The starting design was an antibody Fv against a SurA N-terminal domain-containing protein.

Target: MSVRQSRRGALGRHLAAAGTVAVLLSGCANHPTDAAVVDGTTISESSLQTTVRAAARALGAAPTDINQRAVLASLVQGAVVDEVAQERGVDVDPRARESLINTEPQLQAFAADPEAAPLAEALADVALVQQQLGPEAFSEAFLAVPVTVNPRYGTWDPTSQEGLTGTGSLSVESYTTP

Starting design: VH: EVQLVESGGGLIQPGGSLRLSCAASGFTFSSYAMSWVRQAPGKGLEWVSVIGLLGSTAYADSVKGRFTISRDNSKNTLYLQMSSLRAEDTAVYYCARLDFEPLDYWGQGTMVTVSS VL: DIQMTQSPFTLSASVGDRVTITCRASQSVSDYLNWYQQKPGKAPKLLIYAADTLYSGVPSRFSGSESGTDFTLTISSLQPEDFATYYCQQNYKFPLTFGQGTKVEIK

Folding the sequences together gives this model.
């Protein structure tokens, strides 16, 4: 088996490397405190709120100024990309991840805070896996990953740039609410 | 081949505004962070601004609040909107591609002169 | 901000000489340190990245090394085309910062 499973992104790292389809399907059971479920990997409400507070600190903003839908969309995209990398045998080079984070001022700020670091890694891995697969192969694999999002955060649309309807474009500006 | 071509430089009075452009070709523009670096006559290199491939930006303290970096990935073009220009902004402005770590390709620069 | 201090500011050398330029960071930059060459009236060109990795197409007479926060660019046998100004630059943290430059002149 590929070394790839030991290199899952931050959101997928708590899922066992030997995870099976049956385990993932059981993880999709409707838990009311889940913010999202990505191919059986859970993003809990508490994990989302911890990330929102850390993003607020990194951006110098109040937590109430953070667009929680945009944060969740990024975490979901990271988890989706972890599955894509696993399925396609993509090895994300740790040096490439660190270097990309170092060229993105906002990602560097997130990486400096352990509670925001998963957000930095998620966004970096999305870019790196897309770059490695190319746009067509990436899009095909990305669209195939099953995602369920708590309706309070919107509707997952993997064909849109923002990922969740009603969140706006996924960017630095997307994390701060108007 | 990778090419970066700056334009929009010229002579401007203090307090004026100017927009620099950098036309990129020979690579997938949207996959790279892009930077502006300037060099005053006879002086060293000074980093001005960066825009990441995810849209994140940063600026040198000397230009914060006066300069705005932007990009249009559909036109393969990087921009620097400069306002409230000062004499100390006089420099050659280089567009450079940030290949994860180094600035691996540079344009030939466009001269901005801020003088009365 | 991370300050990059180059030395010497100017050096005179002859073709064939071994040339050493140093750059000291005010704090750790890991190996996120790049070297550029600039000739008069031209844009800088990348020589070395990641402290010691030679950029594609750069002659093997150029090399880089590090010890803690001290970085060295070495030209093993100076050629006529190597008379230029050399800059170090860190990409560990924003703001990106350059050394002041070292001008290598013909003796």
């Amino acid at each position: 088996m590929s070394v790839r499973q030991s290199r899952r992104g931050a959101l997928g790292r708590h899922l066992a490397a030997a995870g099976t389809v049956a385990v993932l399907l059981s993880g999709c059971a409707n838990h009311p405190t889940d913010a999202a479920v990505v191919d059986g990997t859970t993003i809990s409400e508490s994990s989302l709120q911890t990330t929102v507070r850390a993003a607020a600190r990194a951006l110098g903003a109040a937590p109430t100024d953070i667009n929680q839908r945009a944060v969740l969309a990024s975490l979901v995209q990271g988890a989706v990309v972890d599955e894509v990398a696993q399925e396609r045998g993509v090895d994300v080079d740790p040096r490439a991840r660190e270097s990309l984070i170092n060229t993105e001022p906002q990602l560097q700020a997130f990486a400096a805070d352990p509670e925001a670091a998963p957000l930095a890694e998620a966004l970096a891995d999305v870019a790196l896996v897309q770059q490695q697969l190319g746009p067509e192969a990436f899009s095909e694999a990305f669209l195939a990953v099953p995602v369920t999002v708590n309706p309070r955060y919107g509707t997952w649309d993997p064909t849109s740039q923002e990922g969740l309807t009603g969140t706006g474009s996924l960017s630095v500006e997307s994390y701060t609410t108007p | 081949e990778v090419q970066l071509v700056e334009s929009g430089g010229g002579l401007i009075q203090p307090g004026g505004s100017l927009r620099l452009s950098c036309a990129a070709s020979g690579f997938t523009f949207s996959s790279y962070a892009m930077s502006w670096v300037r060099q005053a006559p006879g002086k060293g290199l000074e980093w001005v601004s960066v825009i990441g491939l995810l849209g994140s930006t940063a600026y040198a303290d000397s230009v914060k609040g006066r300069f705005t970096i932007s990009r249009d990935n559909s036109k393969n073009t990087l921009y620097l909107q400069m306002s409230s220009l000062r004499a100390e902004d006089t420099a050659v402005y280089y567009c450079a591609r940030l290949d994860f770590e180094p600035l691996d390709y540079w344009g030939q620069g466009t001269m901005v002169t801020v003088s009365s | 901000d991370i300050q990059m201090t180059q030395s010497p500011f100017t050096l005179s050398a002859s073709v064939g000489d071994r040339v050493t330029i140093t750059c000291r960071a005010s704090q750790s930059v890991s190996d996120y340190l790049n070297w550029y060459q600039q000739k008069p009236g031209k844009a800088p060109k990348l020589l070395i990245y990641a402290a010691d990795t030679l950029y594609s197409g750069v002659p093997s007479r150029f090399s880089g090394s590090e010890s803690g926060t001290d970085f060295t660019l070495t030209i093993s046998s100076l050629q006529p085309e190597d008379f230029a100004t050399y800059y170090c630059q860190q990409n560990y943290k924003f703001p990106l910062t350059f050394g002041q430059g070292t001008k290598v002149e013909i003796k």

All structures and shifts in binding described here were computed, not measured. Binder residues carry H: (heavy) or L: (light), target residues have no prefix, and numbering is sequential along each chain.

The Fv sat across two target helices and their connecting loop at E104. CDR-H2 hydrogen-bonded to E104 and Q106, while hydrophobic side chains from both chains covered target L100, T103 and P105. H:E101 and L:D31 formed salt bridges with R95.

## Mutant 1: L:A50V, L:N91Y

L:A50 had grazed R95, and L:N91 had grazed N102. Judged against the starting design, the pair conferred greatly diminished predicted binding. No reliable pose emerged. Either larger side chain may have crowded the helix.

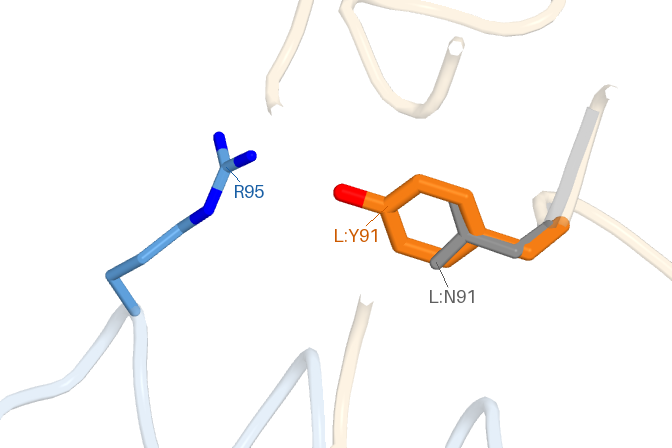
L:N91Y near target R95, with the old side chain gray, the new one orange and target residues blue. Dashes in these pictures mark polar contacts in a single prediction; the text follows the consensus of the predictions, so the two can differ.

## Mutant 2: H:F100L

H:F100, in CDR-H3, had rested against target L100 and L128. Here the change raised predicted binding and was carried forward. Leucine kept the contact with target L100 but not L128, so a smaller, flexible hydrophobe perhaps fitted more comfortably than the ring.

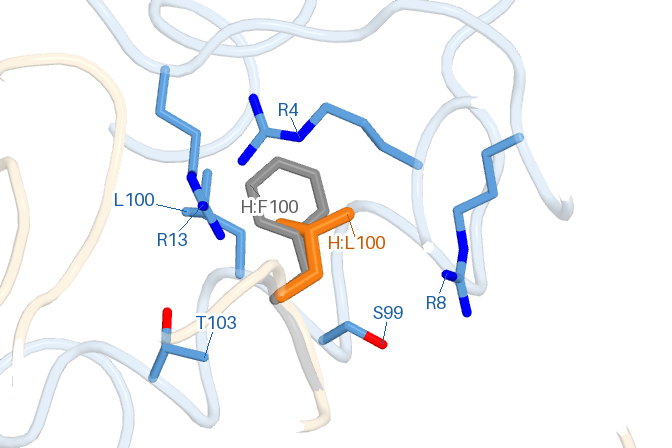
H:F100L beside target S99, L100 and T103.

## Mutant 3: H:Y32F, L:A50Y

H:Y32 had no lasting contact, and L:A50 lay just within reach of R95. Against the target, this variant was predicted to perform far worse than the running best. It could not be placed with confidence. A second setback on enlarging L:A50 suggested limited room there, though neither mutant isolated that change.

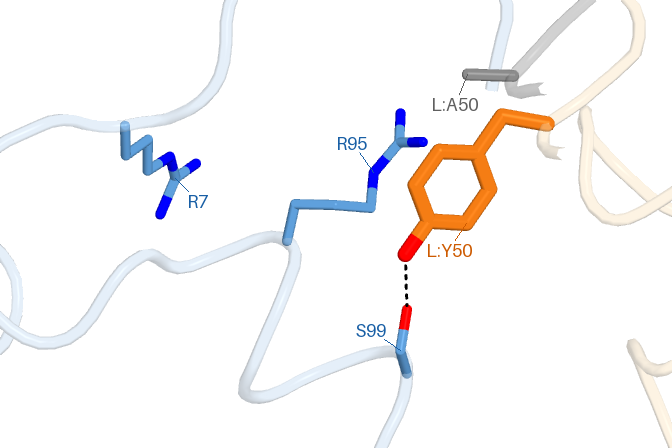
L:A50Y near target R95 and S99.

## Mutant 4: H:G52R

H:G52, in CDR-H2, had skimmed T103 and E104. The prediction for arginine was strongly unfavorable, with no dependable pose. Although its charge complemented E104, there was probably no space for a long side chain where the loop approached the target.

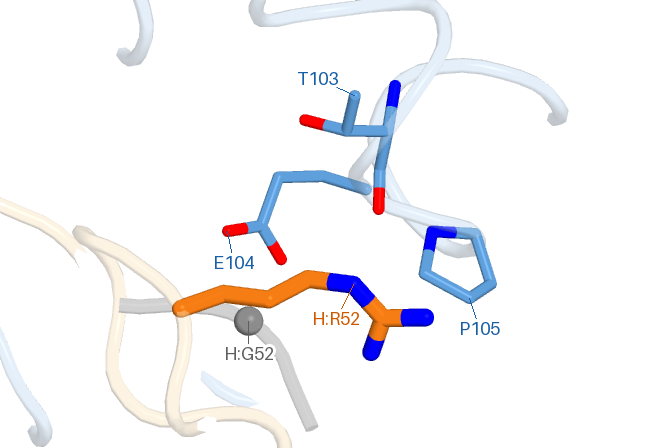
H:G52R beside target T103, E104 and P105.

## Mutant 5: L:Y32N

L:Y32, in CDR-L1, had lain against R95 and E98 and hydrogen-bonded to the latter. Judged against the running best, the change conferred much weaker modelled binding. No convincing pose remained. Asparagine can donate hydrogen bonds, but was likely too short to replace tyrosine's reach and packing.

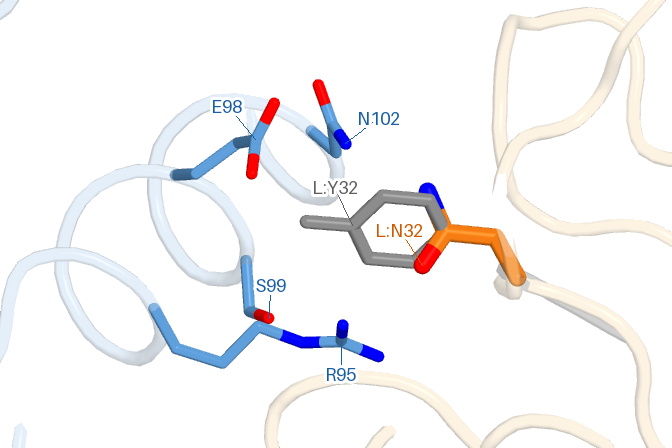
L:Y32N with target R95, E98, S99 and N102.

## Mutant 6: H:T57Y, H:L100V

H:T57 had brushed P105, and H:L100 had leaned on target L100. Here the pair sharply lowered predicted binding and left the pose uncertain. Valine may have fallen short of its partner, or tyrosine may have crowded P105.

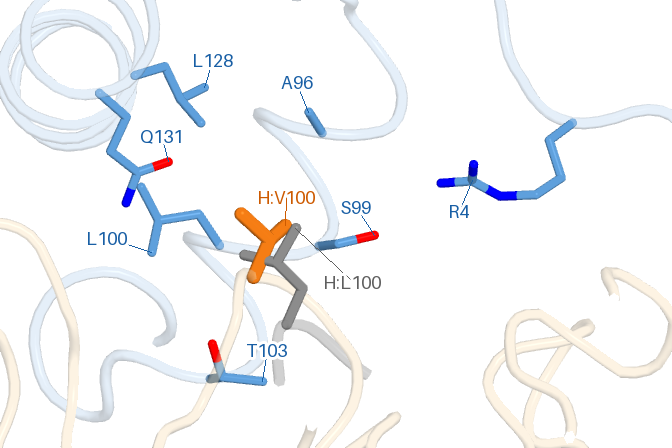
H:L100V among target A96, S99, L100 and T103.

## Mutant 7: H:Y32L

H:Y32, in CDR-H1, had made no persistent contact. The variant was predicted to perform on par with the running best and was not kept. Leucine also stayed clear of the target. This tolerance pointed toward L:A50Y as the likelier problem in mutant 3.

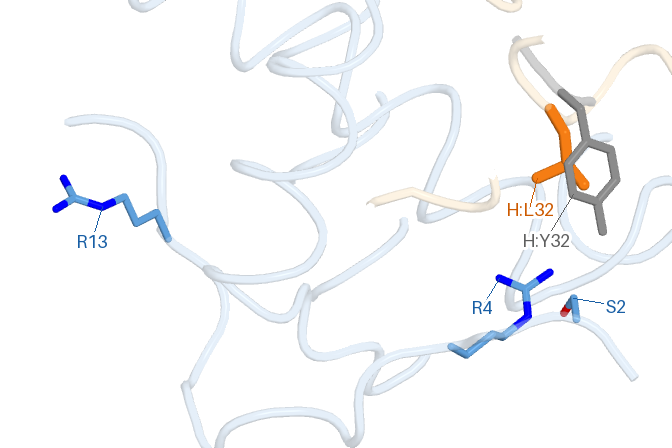
H:Y32L with target S2, R4 and R13.

## Mutant 8: H:S56H, L:S56G

H:S56 had hydrogen-bonded to E104 and the Q106 backbone, while L:S56 had no stable contact. The computed effect was unfavorable. The pose shifted, and histidine lay against Q106 and L107 without either bond. Packing probably repaid too little of what the hydroxyl had supplied, although the light-chain change may have contributed.

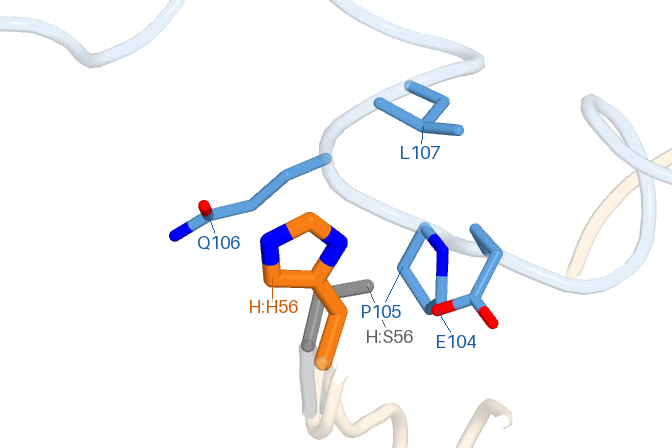
H:S56H beside target E104, P105, Q106 and L107.

## Mutant 9: H:L53F, L:Y32R

H:L53 had touched target L100 and made a backbone hydrogen bond to E104, while L:Y32 had engaged R95 and E98. Judged against the running best, the pair conferred improved predicted binding, and both changes were kept.

In a shifted pose, phenylalanine retained leucine's contacts and added packing against E104 and L107, and H:G55 gained a backbone hydrogen bond to E104. Arginine formed a salt bridge with E98 and a hydrogen bond with S99. Together these gains apparently outweighed its closeness to the positive R95, but neither change could be credited alone.

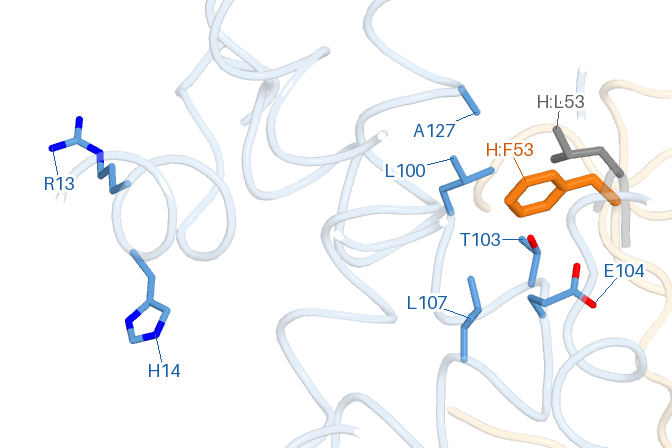
H:L53F among target L100, E104, L107 and A127.

## Mutant 10: L:N91Q, L:F94M

In CDR-L3, L:N91 now had no regular partner, while L:F94 covered T103 and P105. Here the pair lowered expected binding. Neither new residue held a contact. CDR-H1 picked up A127 and Q130, but H:S56 lost Q106 and H:A58 lost P105, suggesting that the ring had helped seat the neighboring heavy-chain loop.

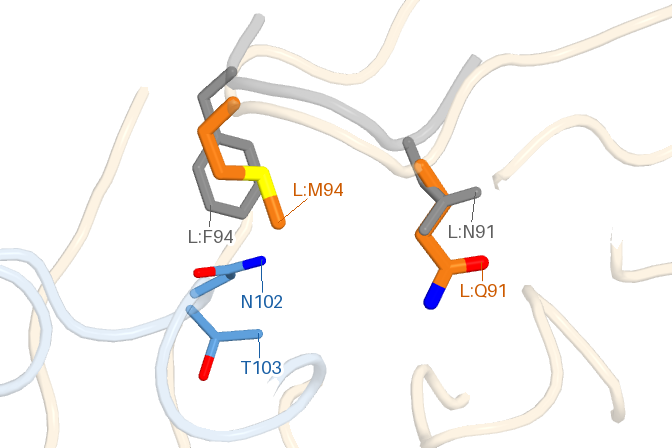
L:F94M and L:N91Q near target N102 and T103.

## Mutant 11: L:Y92K, L:F94M

L:Y92 had lightly touched N102 and Q108, and L:F94 had rested on T103 and P105. The variant performed worse than the running best in the prediction. Neither replacement engaged the target, and CDR-H1 again gained contacts while H:S56 lost Q106 and H:A58 lost P105. The repeated pattern implicated the shared methionine without isolating it.

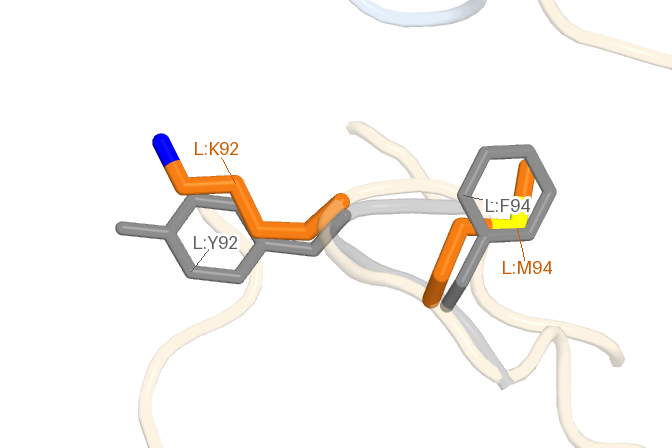
L:F94M and L:Y92K, with no target residue close enough to be drawn.

## Mutant 12: H:L54I

H:L54 had nestled against E104, L107 and L123, with a backbone hydrogen bond to E104. The change had essentially no predicted effect and was not retained. Isoleucine preserved the bond and traded L123 for V172, seemingly an even exchange of hydrophobic contact.

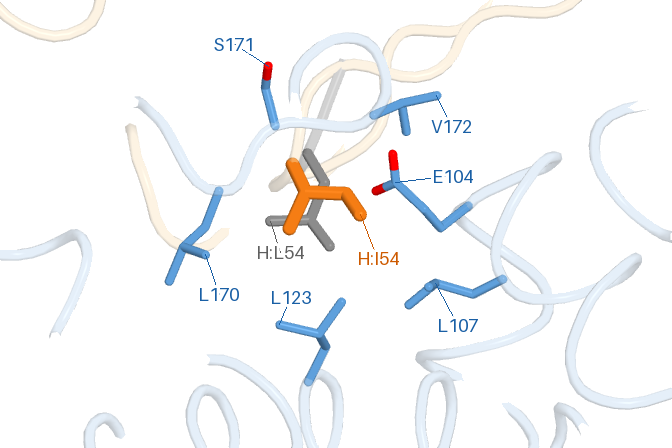
H:L54I among target E104, L107, L123 and V172.

## Mutant 13: H:L54M, L:F94M

H:L54 had contacted E104, L107 and L123, and L:F94 had covered T103 and P105. Judged against the running best, the pair conferred greatly reduced computed binding. H:M54 preserved leucine's contacts, but L:M94 only skimmed N102, T103 and Q108. H:A58 lost P105, while L:R32 gained packing against R95. Losing the ring was again a plausible cause, though the contacts did not explain the larger drop.

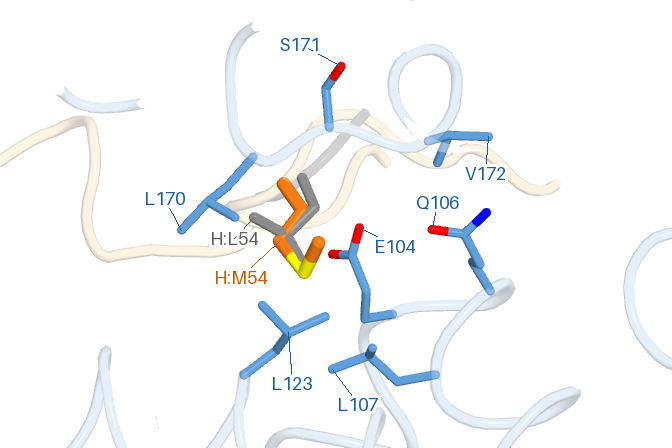
H:L54M among target E104, L107, L123 and V172.

## Mutant 14: H:P102A, L:N91Q

Neither H:P102, in CDR-H3, nor L:N91 had held a steady contact. Here the pair raised predicted binding, and both changes were carried forward.

Alanine remained off the target, and glutamine just reached N102 and T103. L:R32 gained packing against S99, as did L:F94 against N102, while H:E101 lost S99 and H:F53 lost its packing against E104. These mixed exchanges gave no clear explanation. Removing proline may have let CDR-H3 settle differently, or glutamine may have helped with L:F94 intact.

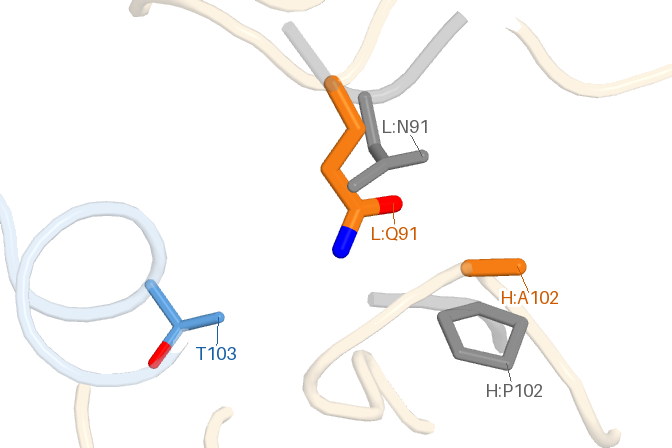
L:N91Q and H:P102A with target T103.

## Mutant 15: L:D31E, L:F94L

L:D31 had formed a salt bridge with R95. L:F94 had covered N102, T103 and P105 and made a backbone hydrogen bond to Q108. The modelled effect of the pair was unfavorable.

The pose moved, glutamate scarcely met R95, and leucine lay against P105 and Q108. L:R32 gained a hydrogen bond to the R95 backbone but lost packing against S99, and H:G55 and L:Y92 lost their backbone bonds. Either the longer acid or the missing ring could have unsettled the interface.

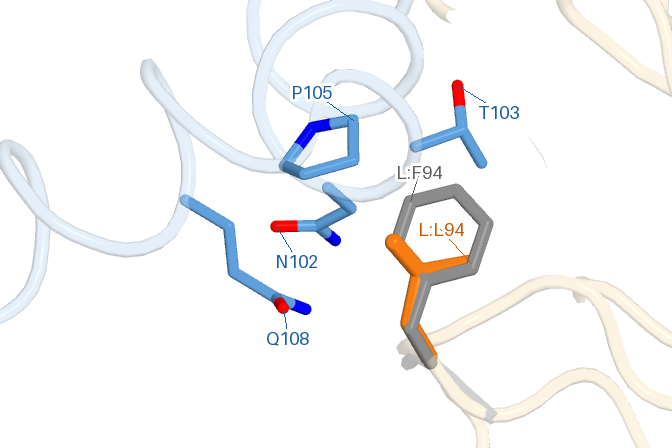
L:F94L beside target N102, T103, P105 and Q108.

## The resulting design

Mutant 14 was the overall best, carrying H:L53F, H:F100L, H:P102A, L:Y32R and L:N91Q. Its interface was confidently modelled, and its predicted binding was far better than the starting design's.

Final design: VH: EVQLVESGGGLIQPGGSLRLSCAASGFTFSSYAMSWVRQAPGKGLEWVSVIGFLGSTAYADSVKGRFTISRDNSKNTLYLQMSSLRAEDTAVYYCARLDLEALDYWGQGTMVTVSS VL: DIQMTQSPFTLSASVGDRVTITCRASQSVSDRLNWYQQKPGKAPKLLIYAADTLYSGVPSRFSGSESGTDFTLTISSLQPEDFATYYCQQQYKFPLTFGQGTKVEIK

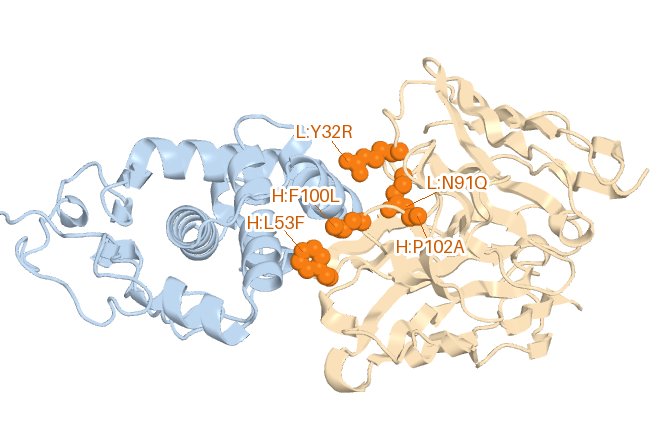
The final complex, with the target pale blue, the binder pale orange and side chains differing from the start as orange spheres.

## What the predictions favored

Around target E104, the predictions favored a closely fitted CDR-H2, with glycine at H:52, backbone hydrogen bonds from H:53 through H:56, and serine's small hydroxyl at H:56. The hydrophobic surface of target L100, L107 and L123 suited leucine at H:100, leucine or isoleucine at H:54, and phenylalanine at H:53, which was tested only alongside L:R32. T103 and P105 appeared to prefer an aromatic ring at L:94.

At the charged end, the favored arrangement placed the acids L:D31 and H:E101 against R95, and a long hydrogen-bond donor at L:32 toward E98. The clearest things to avoid were arginine's bulk at H:52 and a short side chain at L:32. Paired changes also argued, less directly, against enlarging L:A50, lengthening L:D31, or replacing H:S56 or L:F94.